The target was the MftR C-terminal domain-containing protein from Actinomycetes.

Target sequence: MQAALRILDAELTAMTAGLAASGDPDSAIAGYRRFGELIDATPSLRAYQSDTMDRFVTVAAELLAERVGLSPGDPEPQIAAAALLGLWRVQFQSLRRHLATTSDPAKLHNEVTTDVRRAARLIENGLTSSWPS

Starting minibinder sequence: GFRRFARRFEDFDPEDIKDPDEFIRALREAEEKFREAIEEEGISDEEAIAVLLLRLSLINGDMYEWFLRNR

Structure prediction before any mutation:
């Protein structure tokens, strides 16, 4: 969990720092918002994103199942893999949502971080209770 | 560390590709090499998941740079 959260925070920090350093932060924010709209409107990009997530979840499920002596098809590695990689999706969707309501990069960073940490607490509580160790 | 590992399989510049299907094909080729490398590295499960998350972020960045080129 900790390495995953560190990576997500580092990527969010890099993105928001880029917005803050822009000569025109409002234009940069608007551009990123339009990027989200393009993805929504482009079936091939949406299909690519979904396929890539599914493939990465499969890799994660195989790794987790091997560690605990389960089959990759078992529900425990399946849900754990989907949930942990789902943190990226939580961060991406949170970023798009908050970009609609703020132009302050520091506030944006805080709001997205709060959403991701809420999701991470749910995952950690569920996995800790259910995961053999 | 992880950022350099996650990026070492890209041999194209997103800004040079206009065709969305060609761009997606280039990304898929890089992903296959990345997937093979992560299976071979013997890294811990937590570190592997972090690298997968980083790769998702880098792919999204490549898509954004491609979008800026093709507005």
């Amino acid at each position: 969990m900790q390495a995953a959260l560190r990576i997500l925070d580092a990527e969010l920090t890099a993105m928001t720092a880029g917005l803050a350093a822009s000569g025109d932060p409002d234009s940069a924010i608007a551009g990123y918002r339009r990027f989200g709209e393009l993805i929504d409107a482009t079936p091939s990009l949406r299909a690519y994103q979904s396929d890539t997530m599914d493939r990465f979840v499969t890799v994660a499920a195989e790794l987790l199942a091997e560690r605990v002596g389960l089959s990759p098809g078992d529900p425990e590695p399946q849900i754990a893999a989907a949930a942990l990689l789902g943190l990226w999706r939580v961060q991406f969707q949170s970023l798009r949502r908050h970009l609609a309501t703020t132009s302050d990069p520091a506030k944006l960073h805080n709001e997205v971080t709060t959403d991701v940490r809420r999701a991470a607490r749910l995952i950690e509580n569920g996995l800790t209770s259910s995961w053999p160790s | 560390g992880f950022r350099r590992f996650a990026r070492r399989f890209e041999d194209f510049d997103p800004e040079d590709i206009k065709d969305p299907d060609e761009f997606i094909r280039a990304l898929r080729e890089a992903e296959e090499k990345f997937r093979e490398a992560i299976e071979e590295e013997g890294i811990s499960d937590e570190e592997a998941i972090a690298v997968l998350l980083l790769r998702l972020s880098l792919i999204n960045g490549d898509m954004y740079e491609w979008f800026l080129r093709n507005r």

All structures and binding outcomes described here were computed rather than measured.

## Trial 1: A48L and R55I

With the binder replacements A48L and R55I, the predicted binding outlook was neutral. Both lay in the binder's third helix: Leu48 rested against target Leu63, which alanine had only grazed, and Ile55 kept the arginine's contact with target Phe56. The second helix lost its contacts with target Phe56 and Val59, perhaps offsetting any gain. The starting design remained the current lead.

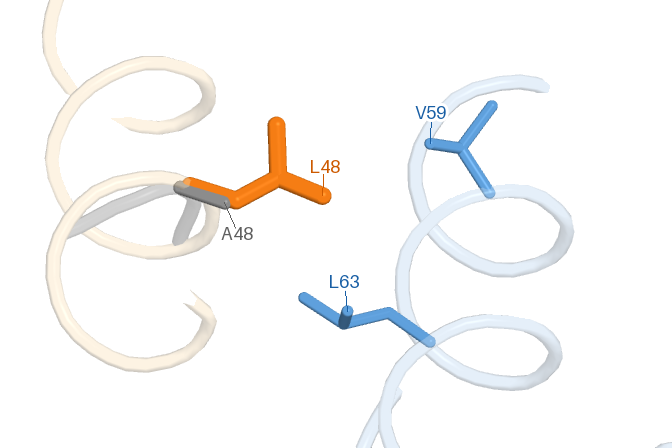
A48L near target Val59 and Leu63, with the old side chain in gray, the new one in orange and target residues in blue. Each close-up shows one of several predicted models, with close polar atoms joined by dashes; the text follows the consensus of the predictions, so the two can differ.

## Trial 2: I49E

According to the prediction, I49E made the binder much worse at holding the target. Ile49, in the binder's third helix, had nestled against target Leu64 and Leu84. The variant could not be placed reliably, but a likely cause was the cost of stripping water from a charged group to set it among leucines.

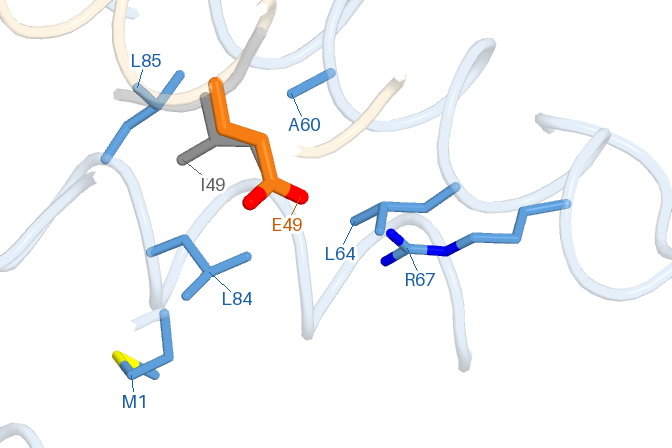
I49E with target Ala60, Leu64, Arg67, Leu84 and Leu85.

## Trial 3: E39L and L53F

The model suggested that E39L with L53F left affinity lower than before. In the binder's second helix, Leu39 removed a like-charge pairing with target Glu62 and touched target Val59 and Leu63. In the third, Phe53 kept the leucine's contacts with target Ala4, Leu8, Leu85 and Trp88, adding Ile7 and Leu84. However, binder Asp45, Ile49 and Ala50 lost contacts, so the larger ring may have displaced its neighbors.

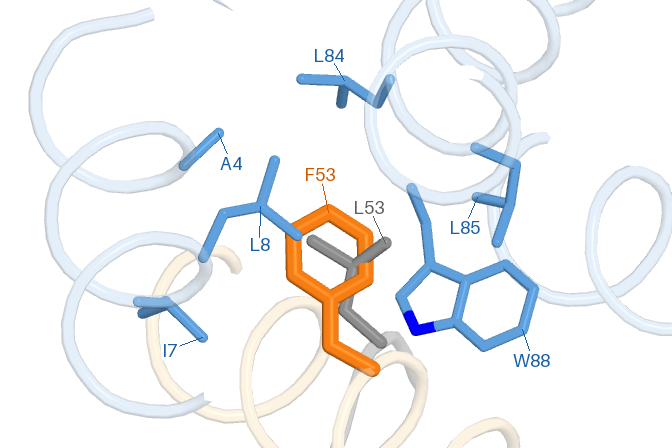
L53F among target Ala4, Ile7, Leu8, Leu84, Leu85 and Trp88.

## Trial 4: E31R

Once E31R was introduced, the current lead was predicted to be the better binder by a wide margin. Glu31, in the binder's second helix, had only brushed target Tyr48 and Phe56, and the variant's placement was uncertain. Such light contact did not explain the loss, though a long, positive side chain may have been hard to accommodate near target Arg55.

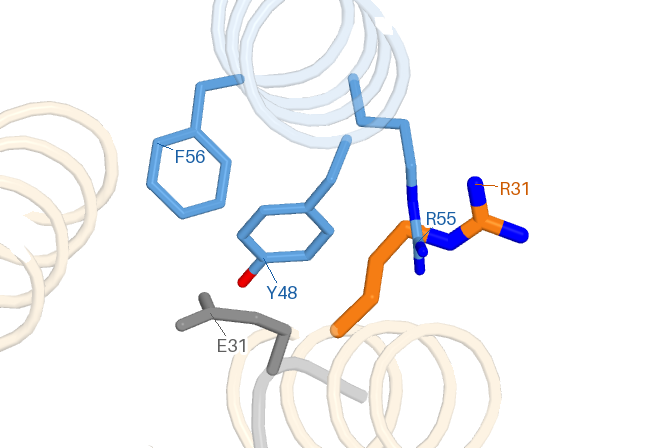
E31R, laid onto the earlier design's pose, with target Tyr48, Arg55 and Phe56.

## Trial 5: E31A and F67R

For E31A with F67R, the computed outlook was strongly negative, and no dependable binding arrangement emerged. Phe67, late in the binder's third helix, had lain against target Arg34, Phe35 and Leu38. Arginine would have exchanged that hydrophobic ring for a positive charge beside another. Alanine also removed the polar group at binder position 31, so either replacement could have been responsible.

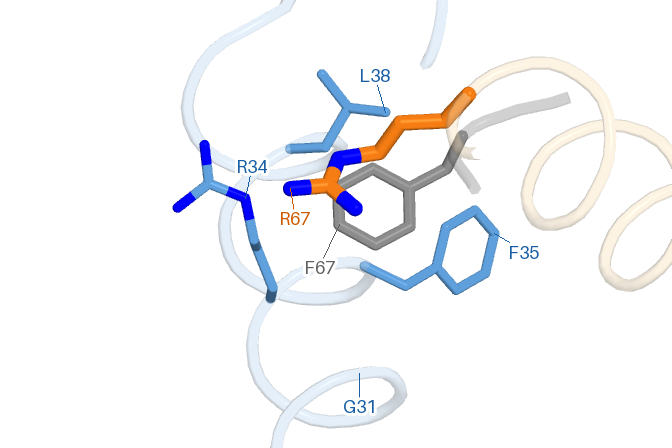
F67R with target Gly31, Arg34, Phe35 and Leu38.

## Trial 6: R3A and L53F

R3A and L53F together were predicted to make the binder far worse at holding the target. Arg3, in the binder's first helix, had formed a salt bridge with target Glu11, which alanine could not supply. Phenylalanine again added bulk beside target Leu8 and Trp88. Without a trustworthy model of the complex, the two effects could not be separated.

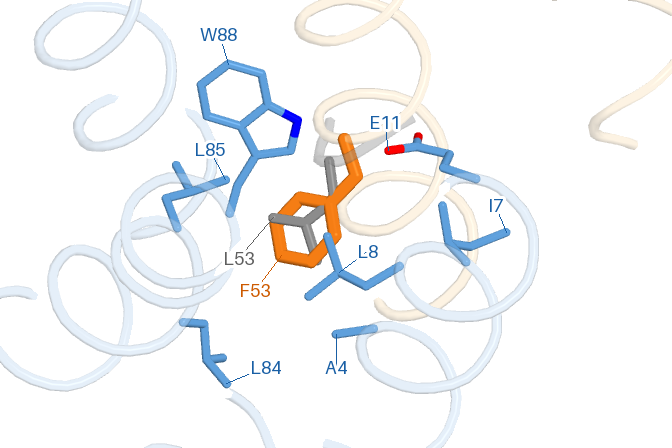
L53F with target Ile7, Leu8, Glu11, Leu85 and Trp88.

## Trial 7: R3A and E31V

Modelling indicated that R3A with E31V left affinity much lower, with the binder's position unresolved. The salt bridge to target Glu11 was again impossible, and valine offered no side-chain hydrogen bonding near target Tyr48. Both variants containing R3A had fared badly, but so had every change at binder position 31 to this point, leaving the cause ambiguous.

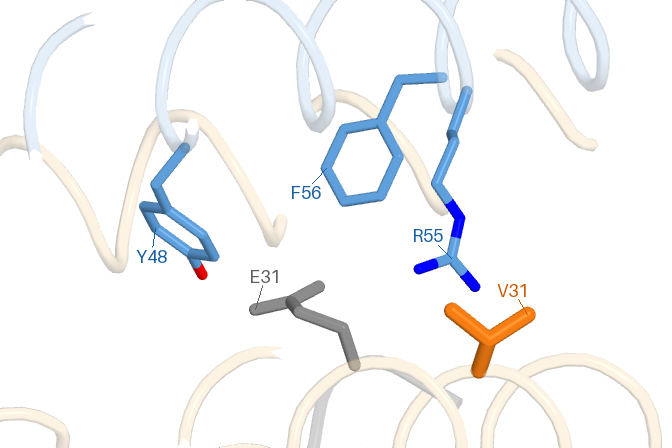
E31V, laid onto the earlier design's pose, near target Tyr48, Arg55 and Phe56.

## Trial 8: D45Q and M63A

Against a variant carrying D45Q and M63A, the current lead was expected to bind far better. The variant had no well-defined placement. Met63, in the binder's third helix, had reached across target Phe35, Ile39, Leu45, Tyr48 and Gln49, a space alanine was too small to fill. Gln45 also removed a negative charge near target Arg67, and either loss might have mattered.

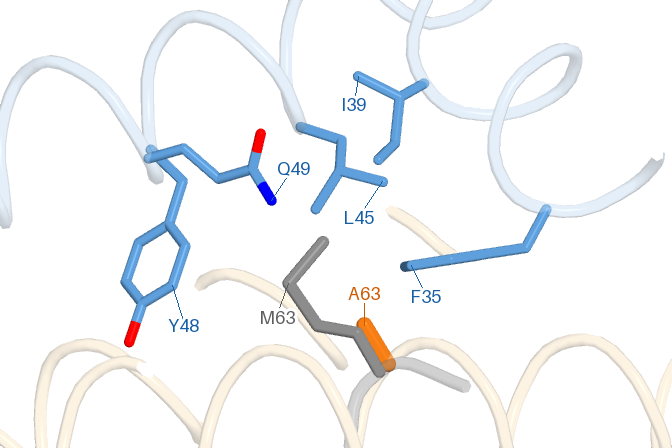
M63A with target Phe35, Ile39, Leu45, Tyr48 and Gln49.

## Trial 9: D45E and Y64F

D45E with Y64F had a neutral predicted outlook. At the start of the binder's third helix, the longer Glu45 formed a salt bridge with target Arg67 while still touching target Leu63. Farther along, Phe64 preserved the tyrosine's contacts with target Tyr32 and Phe35 and added Gly31. These additions brought no clear computed benefit, and neither replacement was kept.

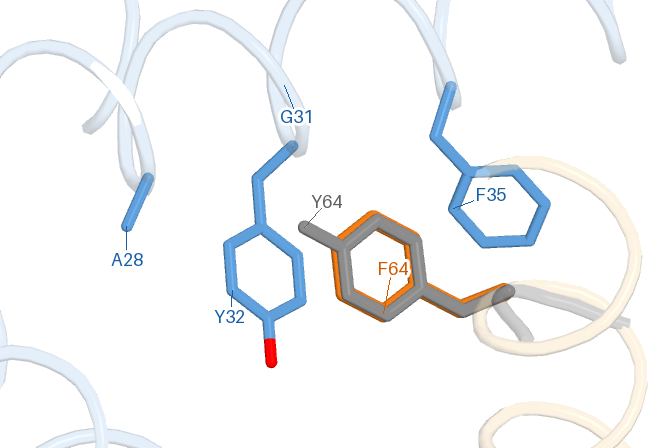
Y64F beside target Ala28, Gly31, Tyr32 and Phe35.

## Trial 10: L54A and R55N

By the prediction, L54A and R55N made the binder worse at holding the target, and its placement became doubtful. In the binder's third helix, Leu54 had touched target Glu11, and Arg55 had leaned on target Phe56. Both replacements were shorter, probably offering less nonpolar surface. Alanine's strong helix preference was evidently not enough to compensate.

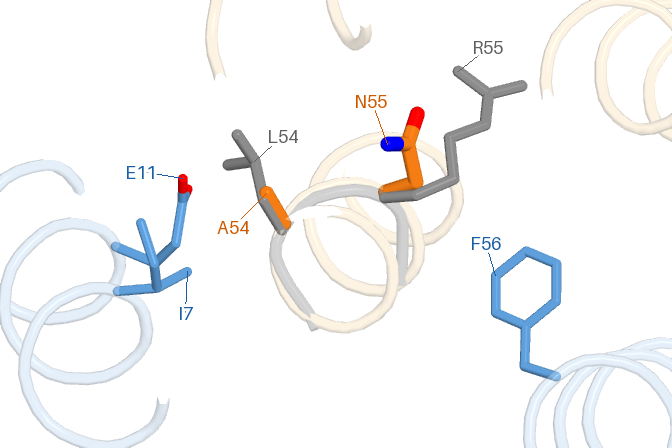
L54A and R55N with target Ile7, Glu11 and Phe56.

## Trial 11: E32I and L53F

The model suggested that E32I with L53F lowered affinity, and it gave no reliable arrangement of the complex. Glu32, in the binder's second helix, had made no consistent contact with the target. L53F had now accompanied a loss with three different partners. That pointed to a poor fit for the rigid ring beside target Leu85 and Trp88, although it was never tested alone.

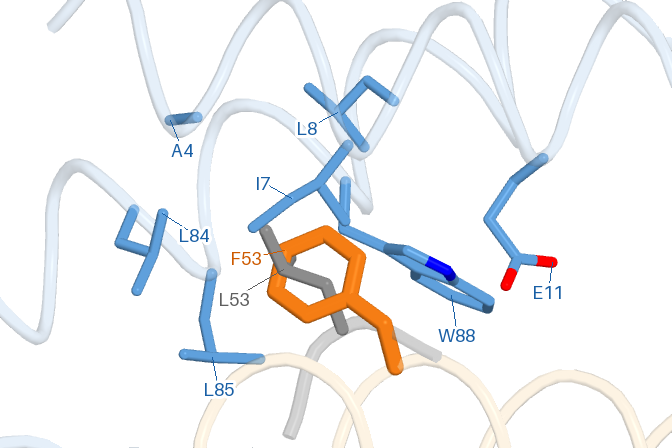
L53F surrounded by target Ala4, Leu8, Leu84, Leu85 and Trp88.

## Trial 12: L53K

With L53K in place, the variant was predicted to fall far behind the current lead. No convincing complex was obtained. Lysine would have put a charge into the hydrophobic pocket formed by target Ala4, Leu8, Leu85 and Trp88. Together with the phenylalanine results, this suggested a site needing both nonpolar character and roughly leucine's shape.

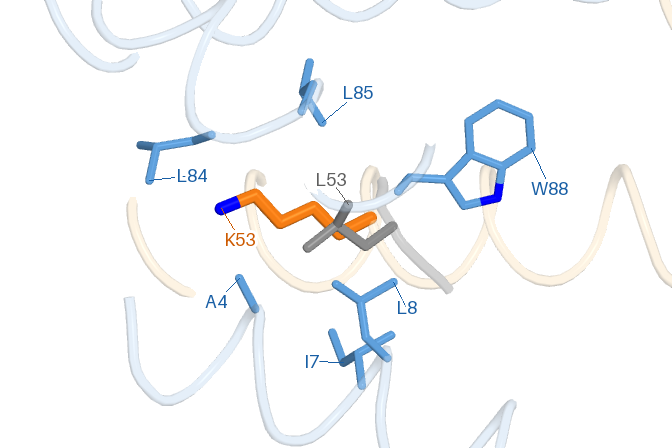
L53K among target Ala4, Leu8, Leu85 and Trp88.

## Trial 13: D45E and Y64N

The computed outlook for D45E with Y64N was neutral. Binder Glu45 again bridged to target Arg67, and the small Asn64 still touched target Tyr32 and Phe35. Nearby, binder Asn60 switched its hydrogen bond from target Tyr32 to Gln49. Position 64 thus appeared not to require a ring, at least alongside Glu45. The current lead was unchanged.

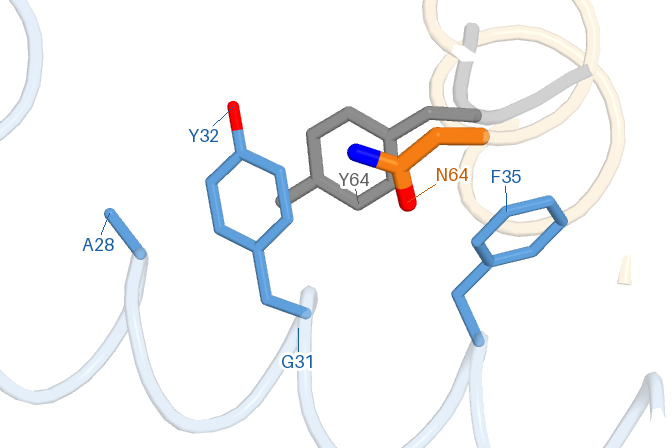
Y64N beside target Gly31, Tyr32 and Phe35.

## Trial 14: E31N and D45E

According to the prediction, E31N and D45E made the binder better at holding the target. Where glutamate had made only glancing contact, binder Asn31 formed hydrogen bonds with target Tyr48 and Thr52. Binder Glu45 formed its salt bridge with target Arg67 and also reached Leu64.

Since D45E had appeared in two neutral pairs, Asn31 probably contributed. Its short, neutral amide could hydrogen-bond where alanine and valine could not, without arginine's bulk or charge. This variant became the current lead.

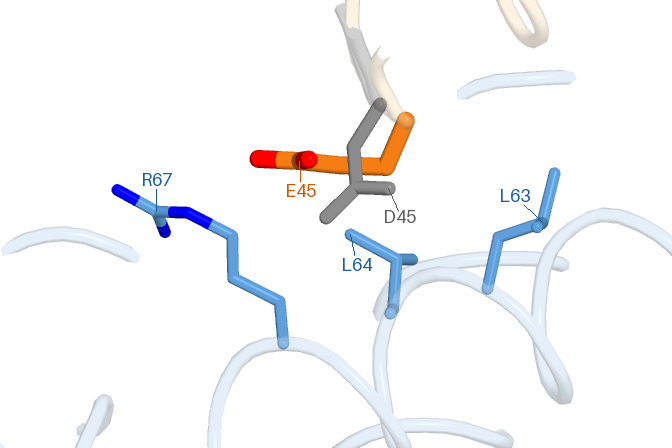
D45E with target Leu63, Leu64 and Arg67.

## Trial 15: R55E

Modelling suggested that R55E left affinity lower than before. Binder Glu55 still touched target Phe56, so the local contacts did not explain the decline. Elsewhere, binder Arg28 moved back toward the like-charged target Arg55. Arginine's long side chain may have suited the phenyl ring better than a carboxylate did, consistent with isoleucine's apparent tolerance in trial 1.

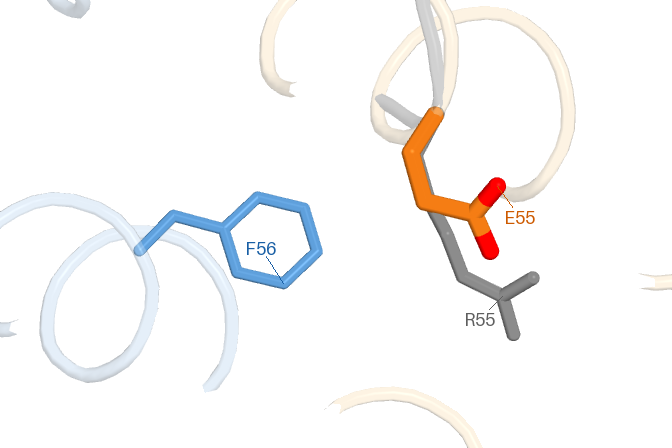
R55E next to target Phe56.

## Trial 16: E39R

With E39R introduced, the current lead was outperformed in predicted binding. Glu39, in the binder's second helix, had sat near the equally negative target Glu62. Arginine turned that pairing into a salt bridge and also lay against target Val59. Exchanging repulsion for attraction was the likely source of the gain, and E39R was carried forward.

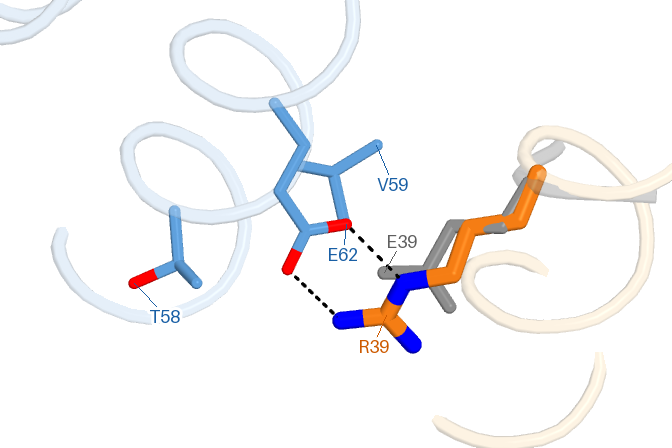
E39R with target Thr58, Val59 and Glu62.

## Trial 17: E45D

For E45D, which restored the starting residue, the predicted outlook was negative. Binder Asp45 retained the contacts with target Leu63 and Leu64 and even the salt bridge to Arg67, so no missing interaction accounted for the result. Glutamate's extra methylene may have allowed better geometry. This isolated reversal supported keeping Glu45 in the current lead.

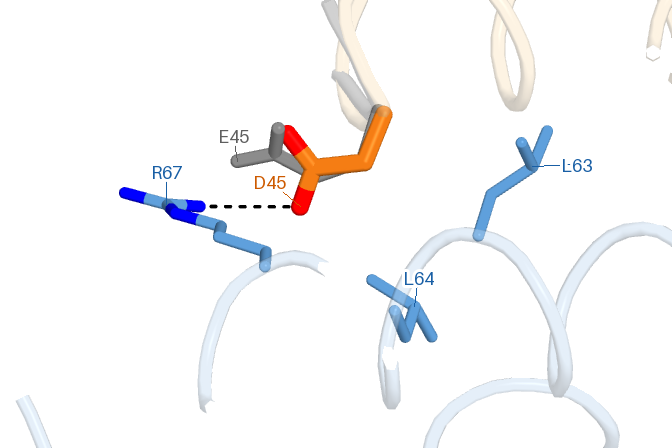
E45D with target Leu63, Leu64 and Arg67.

## Trial 18: R35L and I38L

The prediction was that R35L and I38L, both in the binder's second helix, made it better at holding the target. Leu35 kept the arginine's contacts with target Arg55, Phe56 and Val59 without placing a positive charge there, although binder Arg39 now approached target Arg55. Binder Leu38, like the isoleucine, only skimmed target Val59. Position 35 offered the more plausible explanation, but neither replacement was isolated. Both entered the current lead.

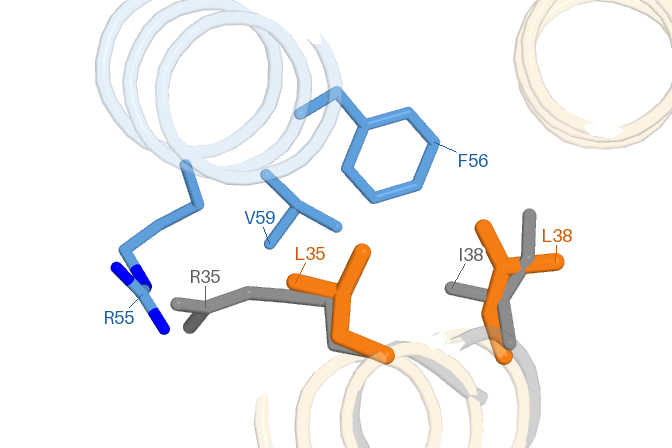
R35L and I38L with target Arg55, Phe56 and Val59.

## Trial 19: Y64F

The model suggested that Y64F left affinity about where it was. Binder Phe64 touched target Gly31, Tyr32 and Phe35 just as tyrosine had, implying that the hydroxyl added little. The current lead kept Tyr64.

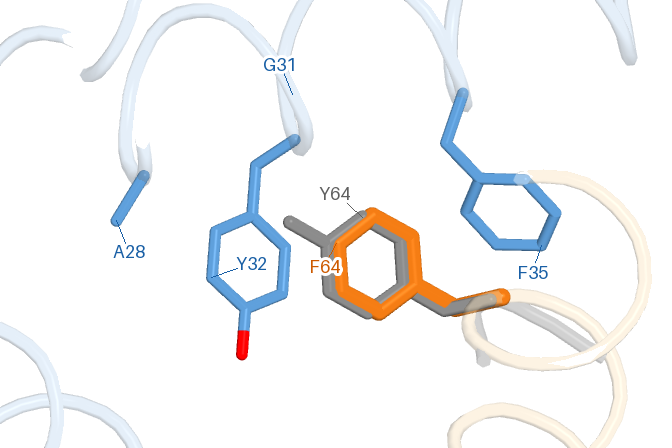
Y64F beside target Ala28, Gly31, Tyr32 and Phe35.

## What the predictions favored

The best design came from trial 18 and carried E31N, R35L, I38L, E39R and D45E. Its interface was modelled with confidence, and it was predicted to bind far better than the starting design.

Final sequence: GFRRFARRFEDFDPEDIKDPDEFIRALREANEKFLEALREEGISEEEAIAVLLLRLSLINGDMYEWFLRNR

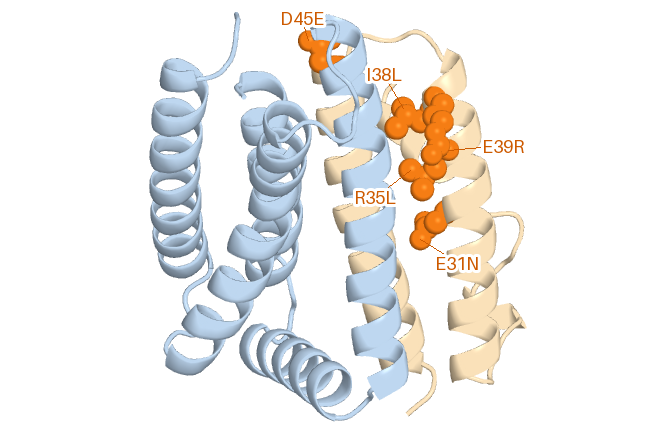
The final complex, with the target in pale blue, the binder in pale orange and side chains differing from the start as orange spheres.

The predictions favored preserving the hydrophobic face of the binder's third helix: Ile49 near target Ala60, Leu53 against target Leu8, Leu85 and Trp88, Met63 against target Phe35 and Tyr48, and Phe67 against target Phe35 and Leu38. Binder Leu52 and Leu56 covered target Phe56, and binder Ser57 hydrogen-bonded to target Trp88, though these were never varied. Position 64 was comparatively permissive.

The predicted gains came from around that core. They favored a small hydrogen-bonding amide at binder position 31 near target Tyr48, probably a nonpolar side chain at 35, arginine at 39 opposite target Glu62, and glutamate at 45 opposite target Arg67. Binder Arg3 also appeared worth keeping for target Glu11.

The clearest changes to avoid were a charge at binder position 49 or 53, arginine at 31 and glutamate at 55. Paired replacements also cautioned against a ring at 53, a positive charge at 67, and shortening Leu54 or Met63.